The starting design is a 65-residue minibinder that lays its third strand alongside a strand of its target, a winged helix-turn-helix transcriptional regulator from Actinomycetes. Its first helix rests against a neighbouring target helix.

Target sequence: MRNDVDPLDLKILLLAVEQPRAGVREYSRRLPVARGTVQARLEKLRRLGVLSGWGPTIDTVALGYATKAYVRLSLSQGVLEEVTARLRRIPEVIEADSTAGDSDMLCVVVARGPENLEEVVQRILTVPGVQRTRSETVLRQRIFRRVHPLLEGLQRESAGTGTASPQAVVENADLD

Starting design: SNIRIDPRVDPQDSPDKVFVVAFINKNGQDIEFGYEAYADAMKFAERLSKKYPDQVIILSEEPAQ

Folding the sequences together gives this model.
């Protein structure tokens, strides 16, 4: 656990994940701490980048994008930043990472169906520097993106002996 | 037909392999789609064959990563 994230911060993060619409007043009551303390901790967590966003989760299948695929890209040398900028203009590309290994980028693409997926792949191929694509259609999402079990685990570590986690001084490299 | 199936393809599904449908578009770009099921790969290859009658569509298999 990061040295600058303490047990109160973890409790606030758990409340925020569990009851995102409850608000600062209810979090204050549940802990309990002063409302100003909750506000200051939320601001701290935002400044640290731990709390990176606040908003609903949206299901793209329910929006009518029934097809999801991982699209791997092989690129010309030296074009990664330029390709990234152009991919941002394609709304169906909902995530993109540069990766180590045989491909240069891995994109998450959503589409209305298999024909539309091919159309999105063709648009990716119009981006200068894209040499090869490899698409794998998602058959079924088994685990949706989630952090609650991770936060609960950190909470248990801090409540147990937790002897290794409060002192992250030596482990600053864990922050990348 | 413009579908070419690699002779080494065994159409039996397995978690140890991936069926790959590949073609090169008119701009020379290499396009591949991977499938776990042979039936899905073949269905897709047939769709591409109709859409791109002048392109060669290759169905092959690779070890799963």

All structures and changes in binding described here are computed, not measured. Residues numbered above 100 belong to the target, and the rest to the binder. Each candidate is made from, and compared with, the parent sequence, meaning the best design so far.

## Candidate 1: position 25

N to L at position 25 replaces a second-strand residue that grazes the target's Q122 and L125. In predicted binding, the advantage goes to the parent sequence. The variant cannot be placed reliably on the target, and such light original contacts do not explain the loss.

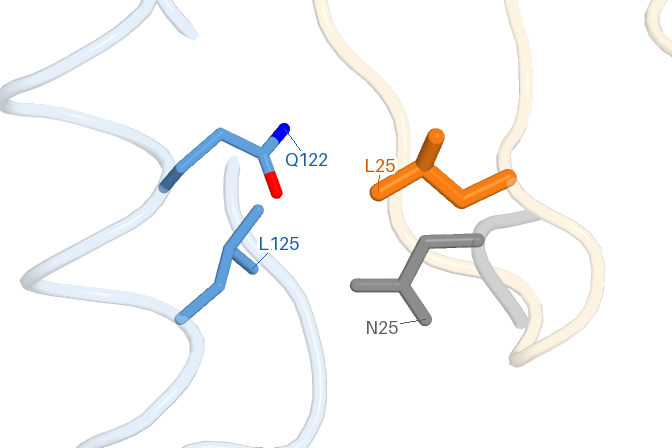
N to L at position 25 near Q122 and L125, with the old side chain gray, the new one orange and target residues blue. These views use one predicted model apiece and draw its polar contacts as dashes; the discussion ignores those that don't recur across predictions.

## Candidate 2: position 32

E to R at position 32 reverses a third-strand charge that forms salt bridges with R132 and R134. The modelled binder probably holds the target about as tightly, and the parent sequence stays. R32 sits near the like-charged R134 but keeps the backbone hydrogen bonds to T133 and S135, suggesting that the salt bridges contribute little overall.

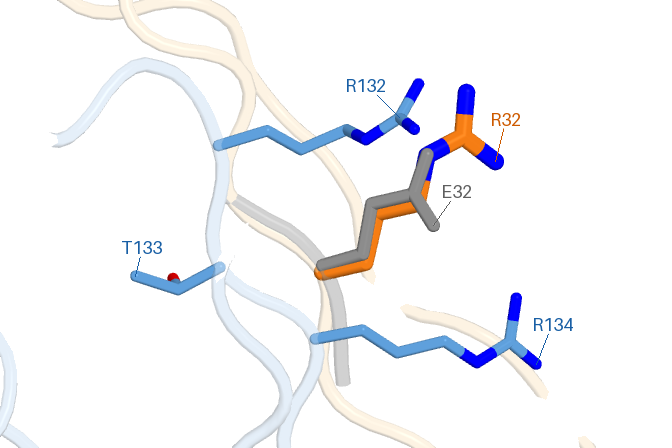
E to R at position 32, beside target R132, T133 and R134.

## Candidate 3: position 23

F to L at position 23 removes a second-strand ring in marginal contact with E118 and Q122. The variant is predicted to bind less avidly than the parent sequence. No dependable complex emerges; the ring may help support the binder's own fold.

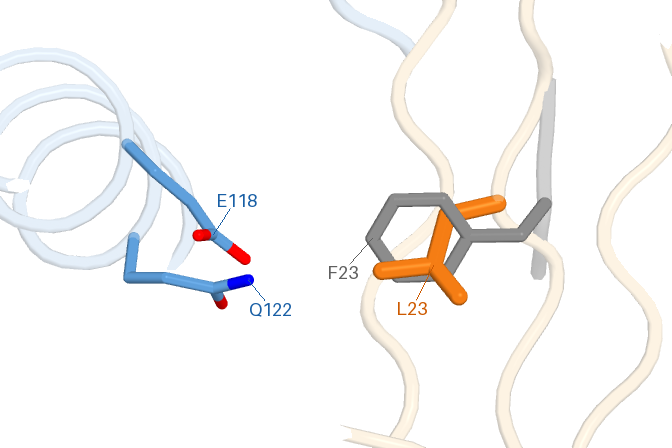
F to L at position 23, overlaid on the parent's pose near target E118 and Q122.

## Candidate 4: position 33

F to H at position 33 alters a third-strand ring nestled against L117, V121 and S135. The expectation is that binding weakens. The variant's placement is uncertain, but the smaller, more polar histidine plausibly suits this largely hydrophobic patch poorly.

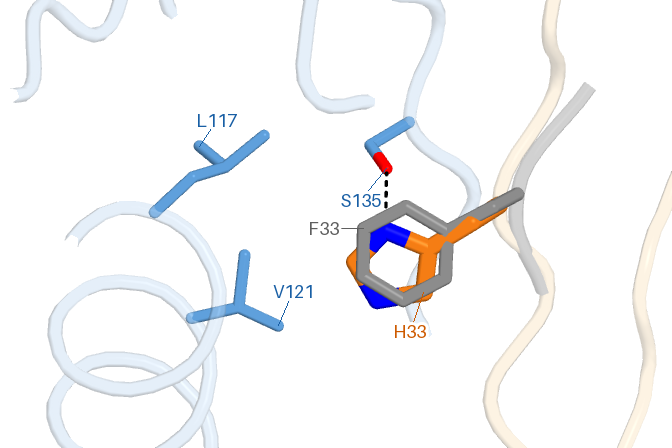
F to H at position 33, with target L117, V121 and S135.

## Candidate 5: positions 33 and 48

F to N at position 33 replaces the same ring, while L to P at position 48 replaces a helix residue resting on E118. The computed change in binding is a decrease, with no trustworthy binding geometry. Lost hydrophobic contact, a helix disrupted by proline, or both could be responsible.

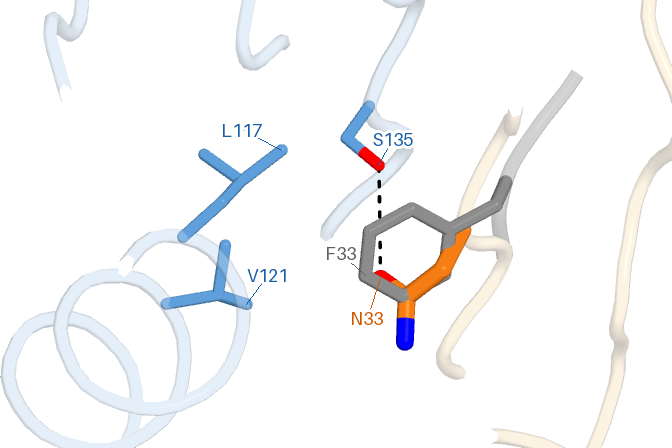
F to N at position 33, with target L117, V121 and S135.

## Candidate 6: positions 23, 29 and 48

This candidate combines F to W at position 23, Q to I at position 29 and L to E at position 48. F23 and L48 lie by E118, while Q29 hydrogen-bonds to the backbone of L125 and V130. Predicted binding favors the parent sequence. The new contacts are unresolved, although isoleucine cannot form side-chain hydrogen bonds and E48 might repel E118.

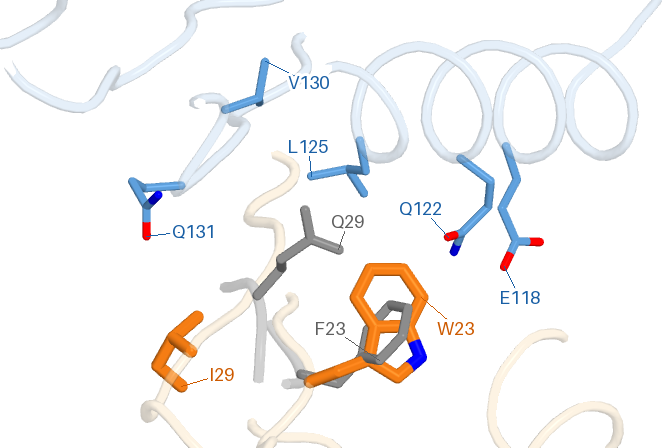
Q to I at position 29 and F to W at position 23, overlaid on the parent's pose near target E118, Q122, L125 and V130.

## Candidate 7: position 32

E to F at position 32 exchanges the acidic partner of R132 and R134 for an aromatic ring. In the prediction, this probably leaves the binder less tightly attached. No clear docking arrangement results. Since arginine is tolerated here, rigid hydrophobic bulk is a likelier cause than the missing negative charge.

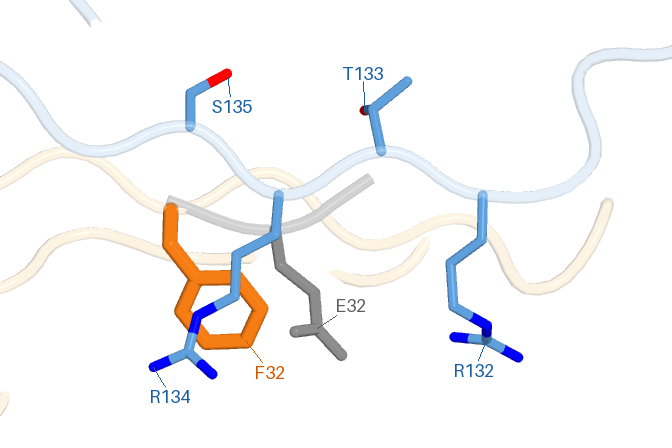
E to F at position 32, along target R132 to S135.

## Candidate 8: position 34

G to V at position 34 adds a side chain where the third strand has only backbone pairing with S135. The variant is predicted to bind far more avidly and becomes the parent sequence. V34 preserves the pairing and packs against R134 and E136. Valine also favors strand geometry, so it may both fill space and steady the binder's edge.

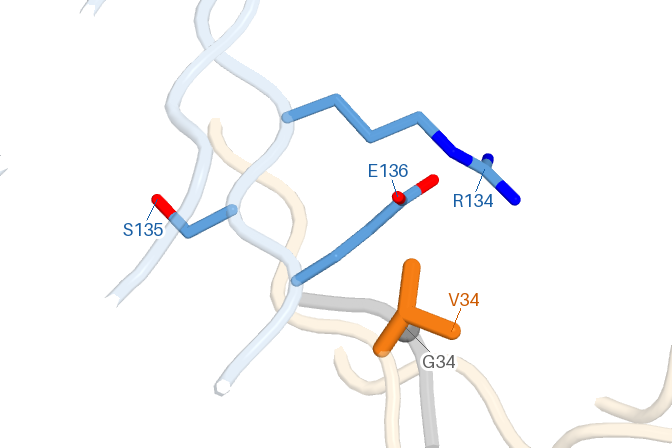
G to V at position 34, with target R134, S135 and E136.

## Candidate 9: positions 31, 32 and 47

I to V at position 31, E to S at position 32 and R to H at position 47 come together. I31 touches L125, E32 pairs with R134, and R47 brushes P114 and E115. Binding is expected to strengthen, and all three substitutions carry forward. V31 still meets L125, S32 adds a hydrogen bond to the T133 backbone, and H47 settles against E115. Either new contact could help, but neither is isolated.

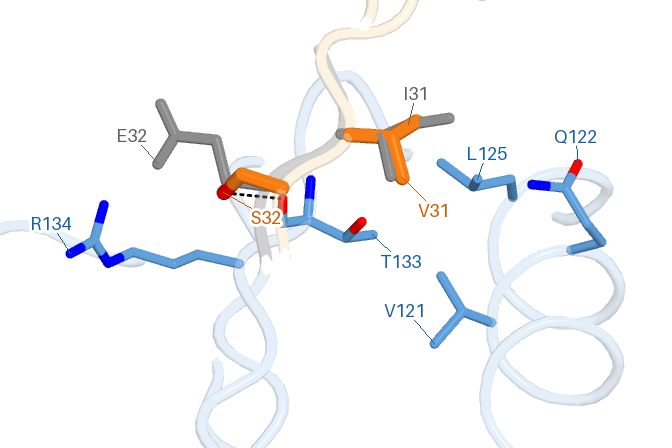
E to S at position 32 and I to V at position 31, near target L125, T133 and R134.

## Candidate 10: positions 29, 30 and 44

The substitutions are Q to H at position 29, D to G at position 30 and F to P at position 44. Q29 bonds to the target backbone, D30 forms a salt bridge with R132, and F44 covers P114 and E118. Computed binding shows a large decrease. Those side-chain bonds and F44's contacts disappear, as does K51's packing against E118. Glycine may also loosen the strand, and proline distort the helix.

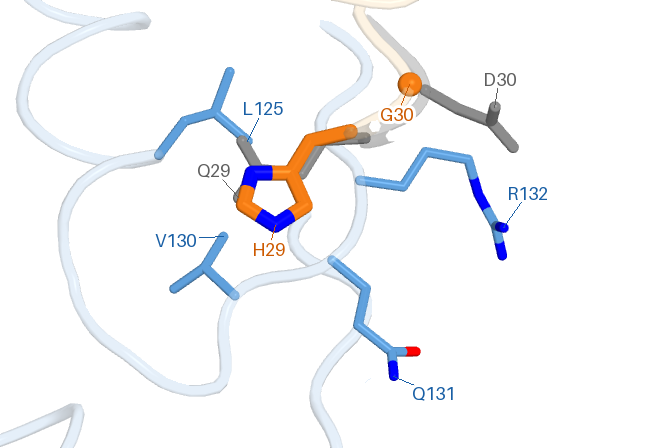
Q to H at position 29 and D to G at position 30, with target L125, V130, Q131 and R132.

## Candidate 11: positions 20, 44 and 51

V to D at position 20 accompanies F to Y at position 44 and K to G at position 51. V20 skims R134, F44 meets P114 and E118, and K51 forms a salt bridge with E118. The parent sequence has a large advantage in predicted binding. D20 gains a salt bridge to R134, but the binder's R8 now brings a like charge nearby. Helix contacts fall away at positions 47, 48 and 51, and Y44 retains only E118, suggesting a poorly seated helix.

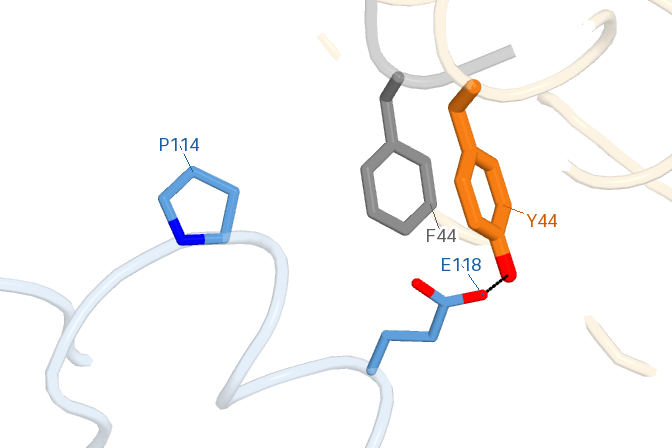
F to Y at position 44, with target P114 and E118.

## Candidate 12: position 30

D to E at position 30 lengthens the acid paired with R132. Modelled binding is probably just as tight, and the parent sequence is retained. E30 loses the salt bridge but keeps its packing and the backbone bonds to Q131 and T133, which may matter more.

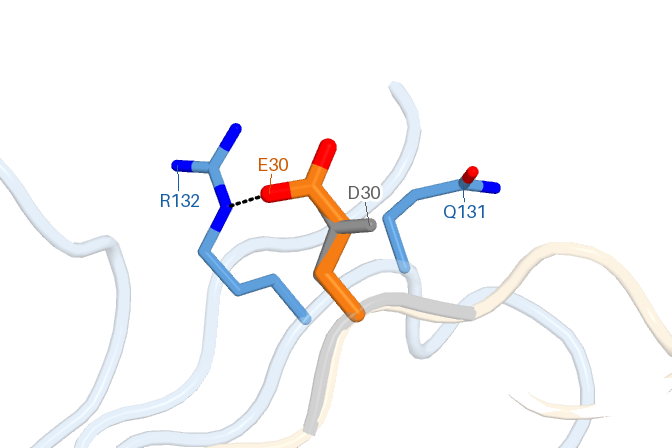
D to E at position 30, beside target Q131 and R132.

## Candidate 13: positions 36 and 47

E to A at position 36 shortens a loop residue touching L139, and H to F at position 47 changes the ring against E115. This variant is predicted to bind more avidly and becomes the parent sequence. A36 still touches L139, F47 spans E115 and E118, and V34's backbone gains a hydrogen bond to T137. Broader packing or less negative charge near an acidic surface could explain the gain.

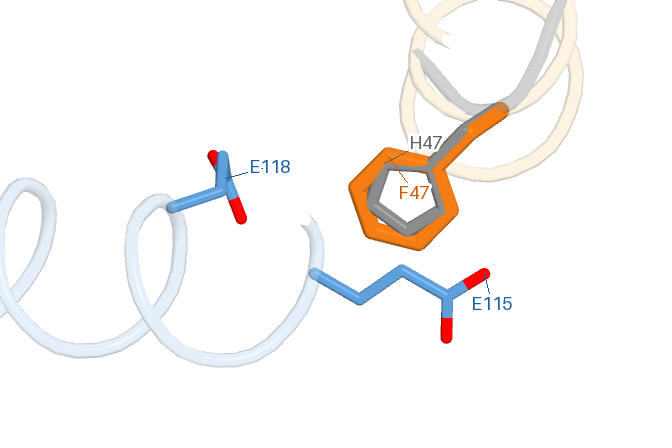
H to F at position 47, with target E115 and E118.

## Candidate 14: positions 32 and 47

S to E at position 32 and F to R at position 47 restore starting residues, replacing the serine bonded to T133 and the ring across E115 and E118. The prediction is that binding weakens. E32 forms salt bridges with R132 and R134, and R47 with E115. These apparently fail to repay the lost hydrogen bond and ring packing, perhaps because charged groups must shed water to pair.

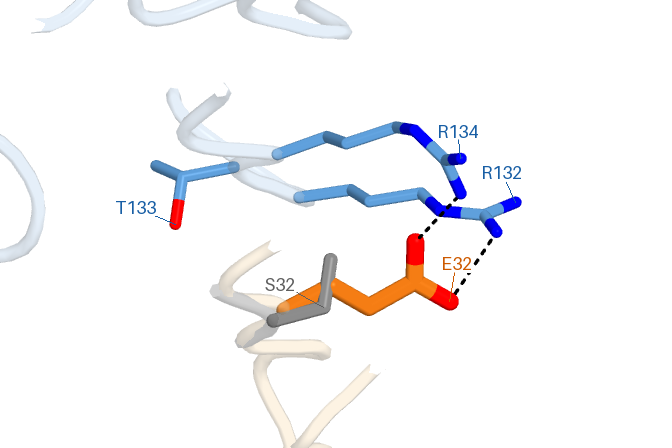
S to E at position 32, beside target R132, T133 and R134.

## Candidate 15: position 44

F to M at position 44 puts a flexible chain in place of the ring on P114 and E118. Computed binding is essentially unchanged, so F44 stays. M44 contacts only P114, suggesting that nonpolar contact with this proline is enough.

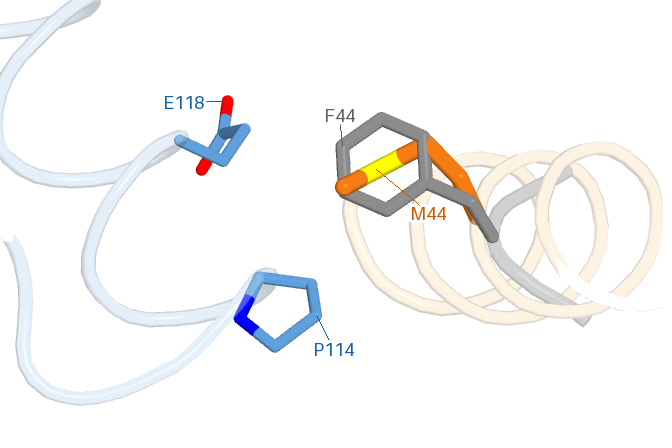
F to M at position 44, with target P114 and E118.

## Candidate 16: positions 34 and 44

V to W at position 34 enlarges the residue against R134 and E136, while F to L at position 44 shrinks the one against P114 and E118. The modelled binder probably holds less tightly. W34 keeps its neighbours and adds backbone pairing with T137, but L44 scarcely reaches P114. S32's extra bond to T133 and the E62 salt bridge to R134 also vanish. Either substitution could be responsible.

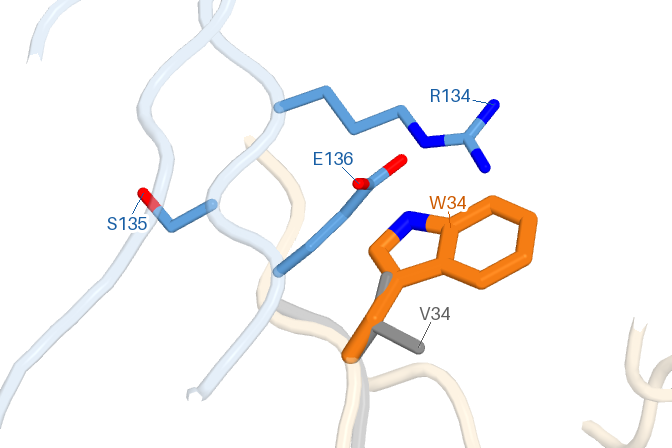
V to W at position 34, with target R134, S135 and E136.

## Candidate 17: positions 30, 33 and 47

D to E at position 30 joins F to M at position 33 and F to R at position 47. D30 leans on R132, F33 on L117, E118, V121 and S135, and F47 on E115 and E118. The variant is predicted to bind far less avidly than the parent sequence. E30 and R47 gain salt bridges, but M33 misses E118 and V121, F44 leaves P114, and L48 leaves E118. Since E30 alone is neutral in an earlier parent, the missing rings are the likelier cause.

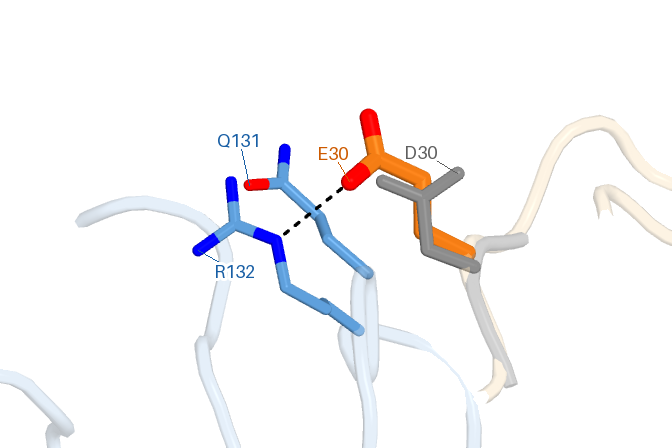
D to E at position 30, with target Q131 and R132.

## Candidate 18: positions 33 and 34

F to M at position 33 and V to E at position 34 change the ring over L117 and V121 and the valine against R134 and E136. Binding is expected to weaken. M33 again loses E118 and V121, while E34 pairs with R134 but approaches the like-charged E136. Contacts with L125 and L139 also lapse, so poorer packing and repulsion may both contribute.

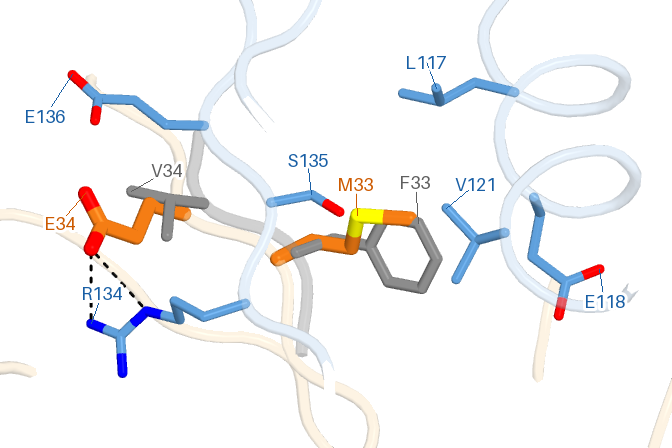
V to E at position 34 and F to M at position 33, near target L117, V121, R134 and E136.

## The resulting interface

Candidate 13 is the best design overall, with far stronger predicted binding than the start and a confidently modelled interface. It carries V31, S32, V34, A36 and F47.

Final sequence: SNIRIDPRVDPQDSPDKVFVVAFINKNGQDVSFVYAAYADAMKFAEFLSKKYPDQVIILSEEPAQ

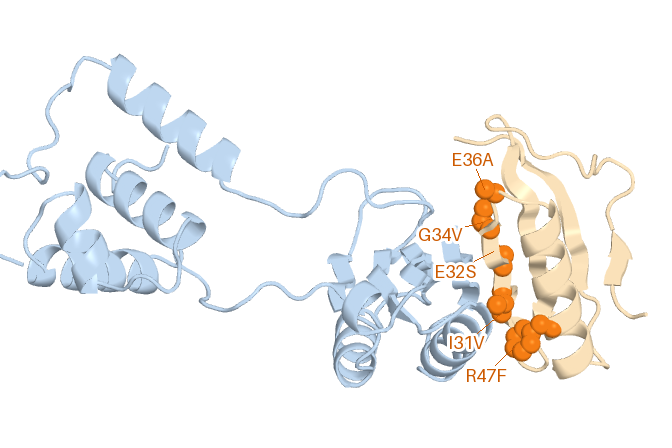
The final complex, with the target pale blue, the binder pale orange and side chains that differ from the start as orange spheres.

The predictions favor a binder strand whose backbone pairs with target Q131, T133 and S135 through positions 30, 32 and 34. The clearest side-chain preferences are phenylalanine at 33, over L117 and V121, and valine at 34. Position 30 accepts either acid. Hydrogen-bonding residues at 29 and 32 and small nonpolar ones at 31 and 36 are supported only by combined substitutions.

On the binder's helix, the favored arrangement has phenylalanine or methionine at 44 against P114 and, again on combined evidence, an aromatic ring at 47, with L48, K51 and Y52 around E118. F23 and N25 appear worth keeping despite their light contacts. The predictions argue against polar residues at 33, phenylalanine at 32, glycine in the pairing strand, proline in the helix, and giving up close packing for additional salt bridges.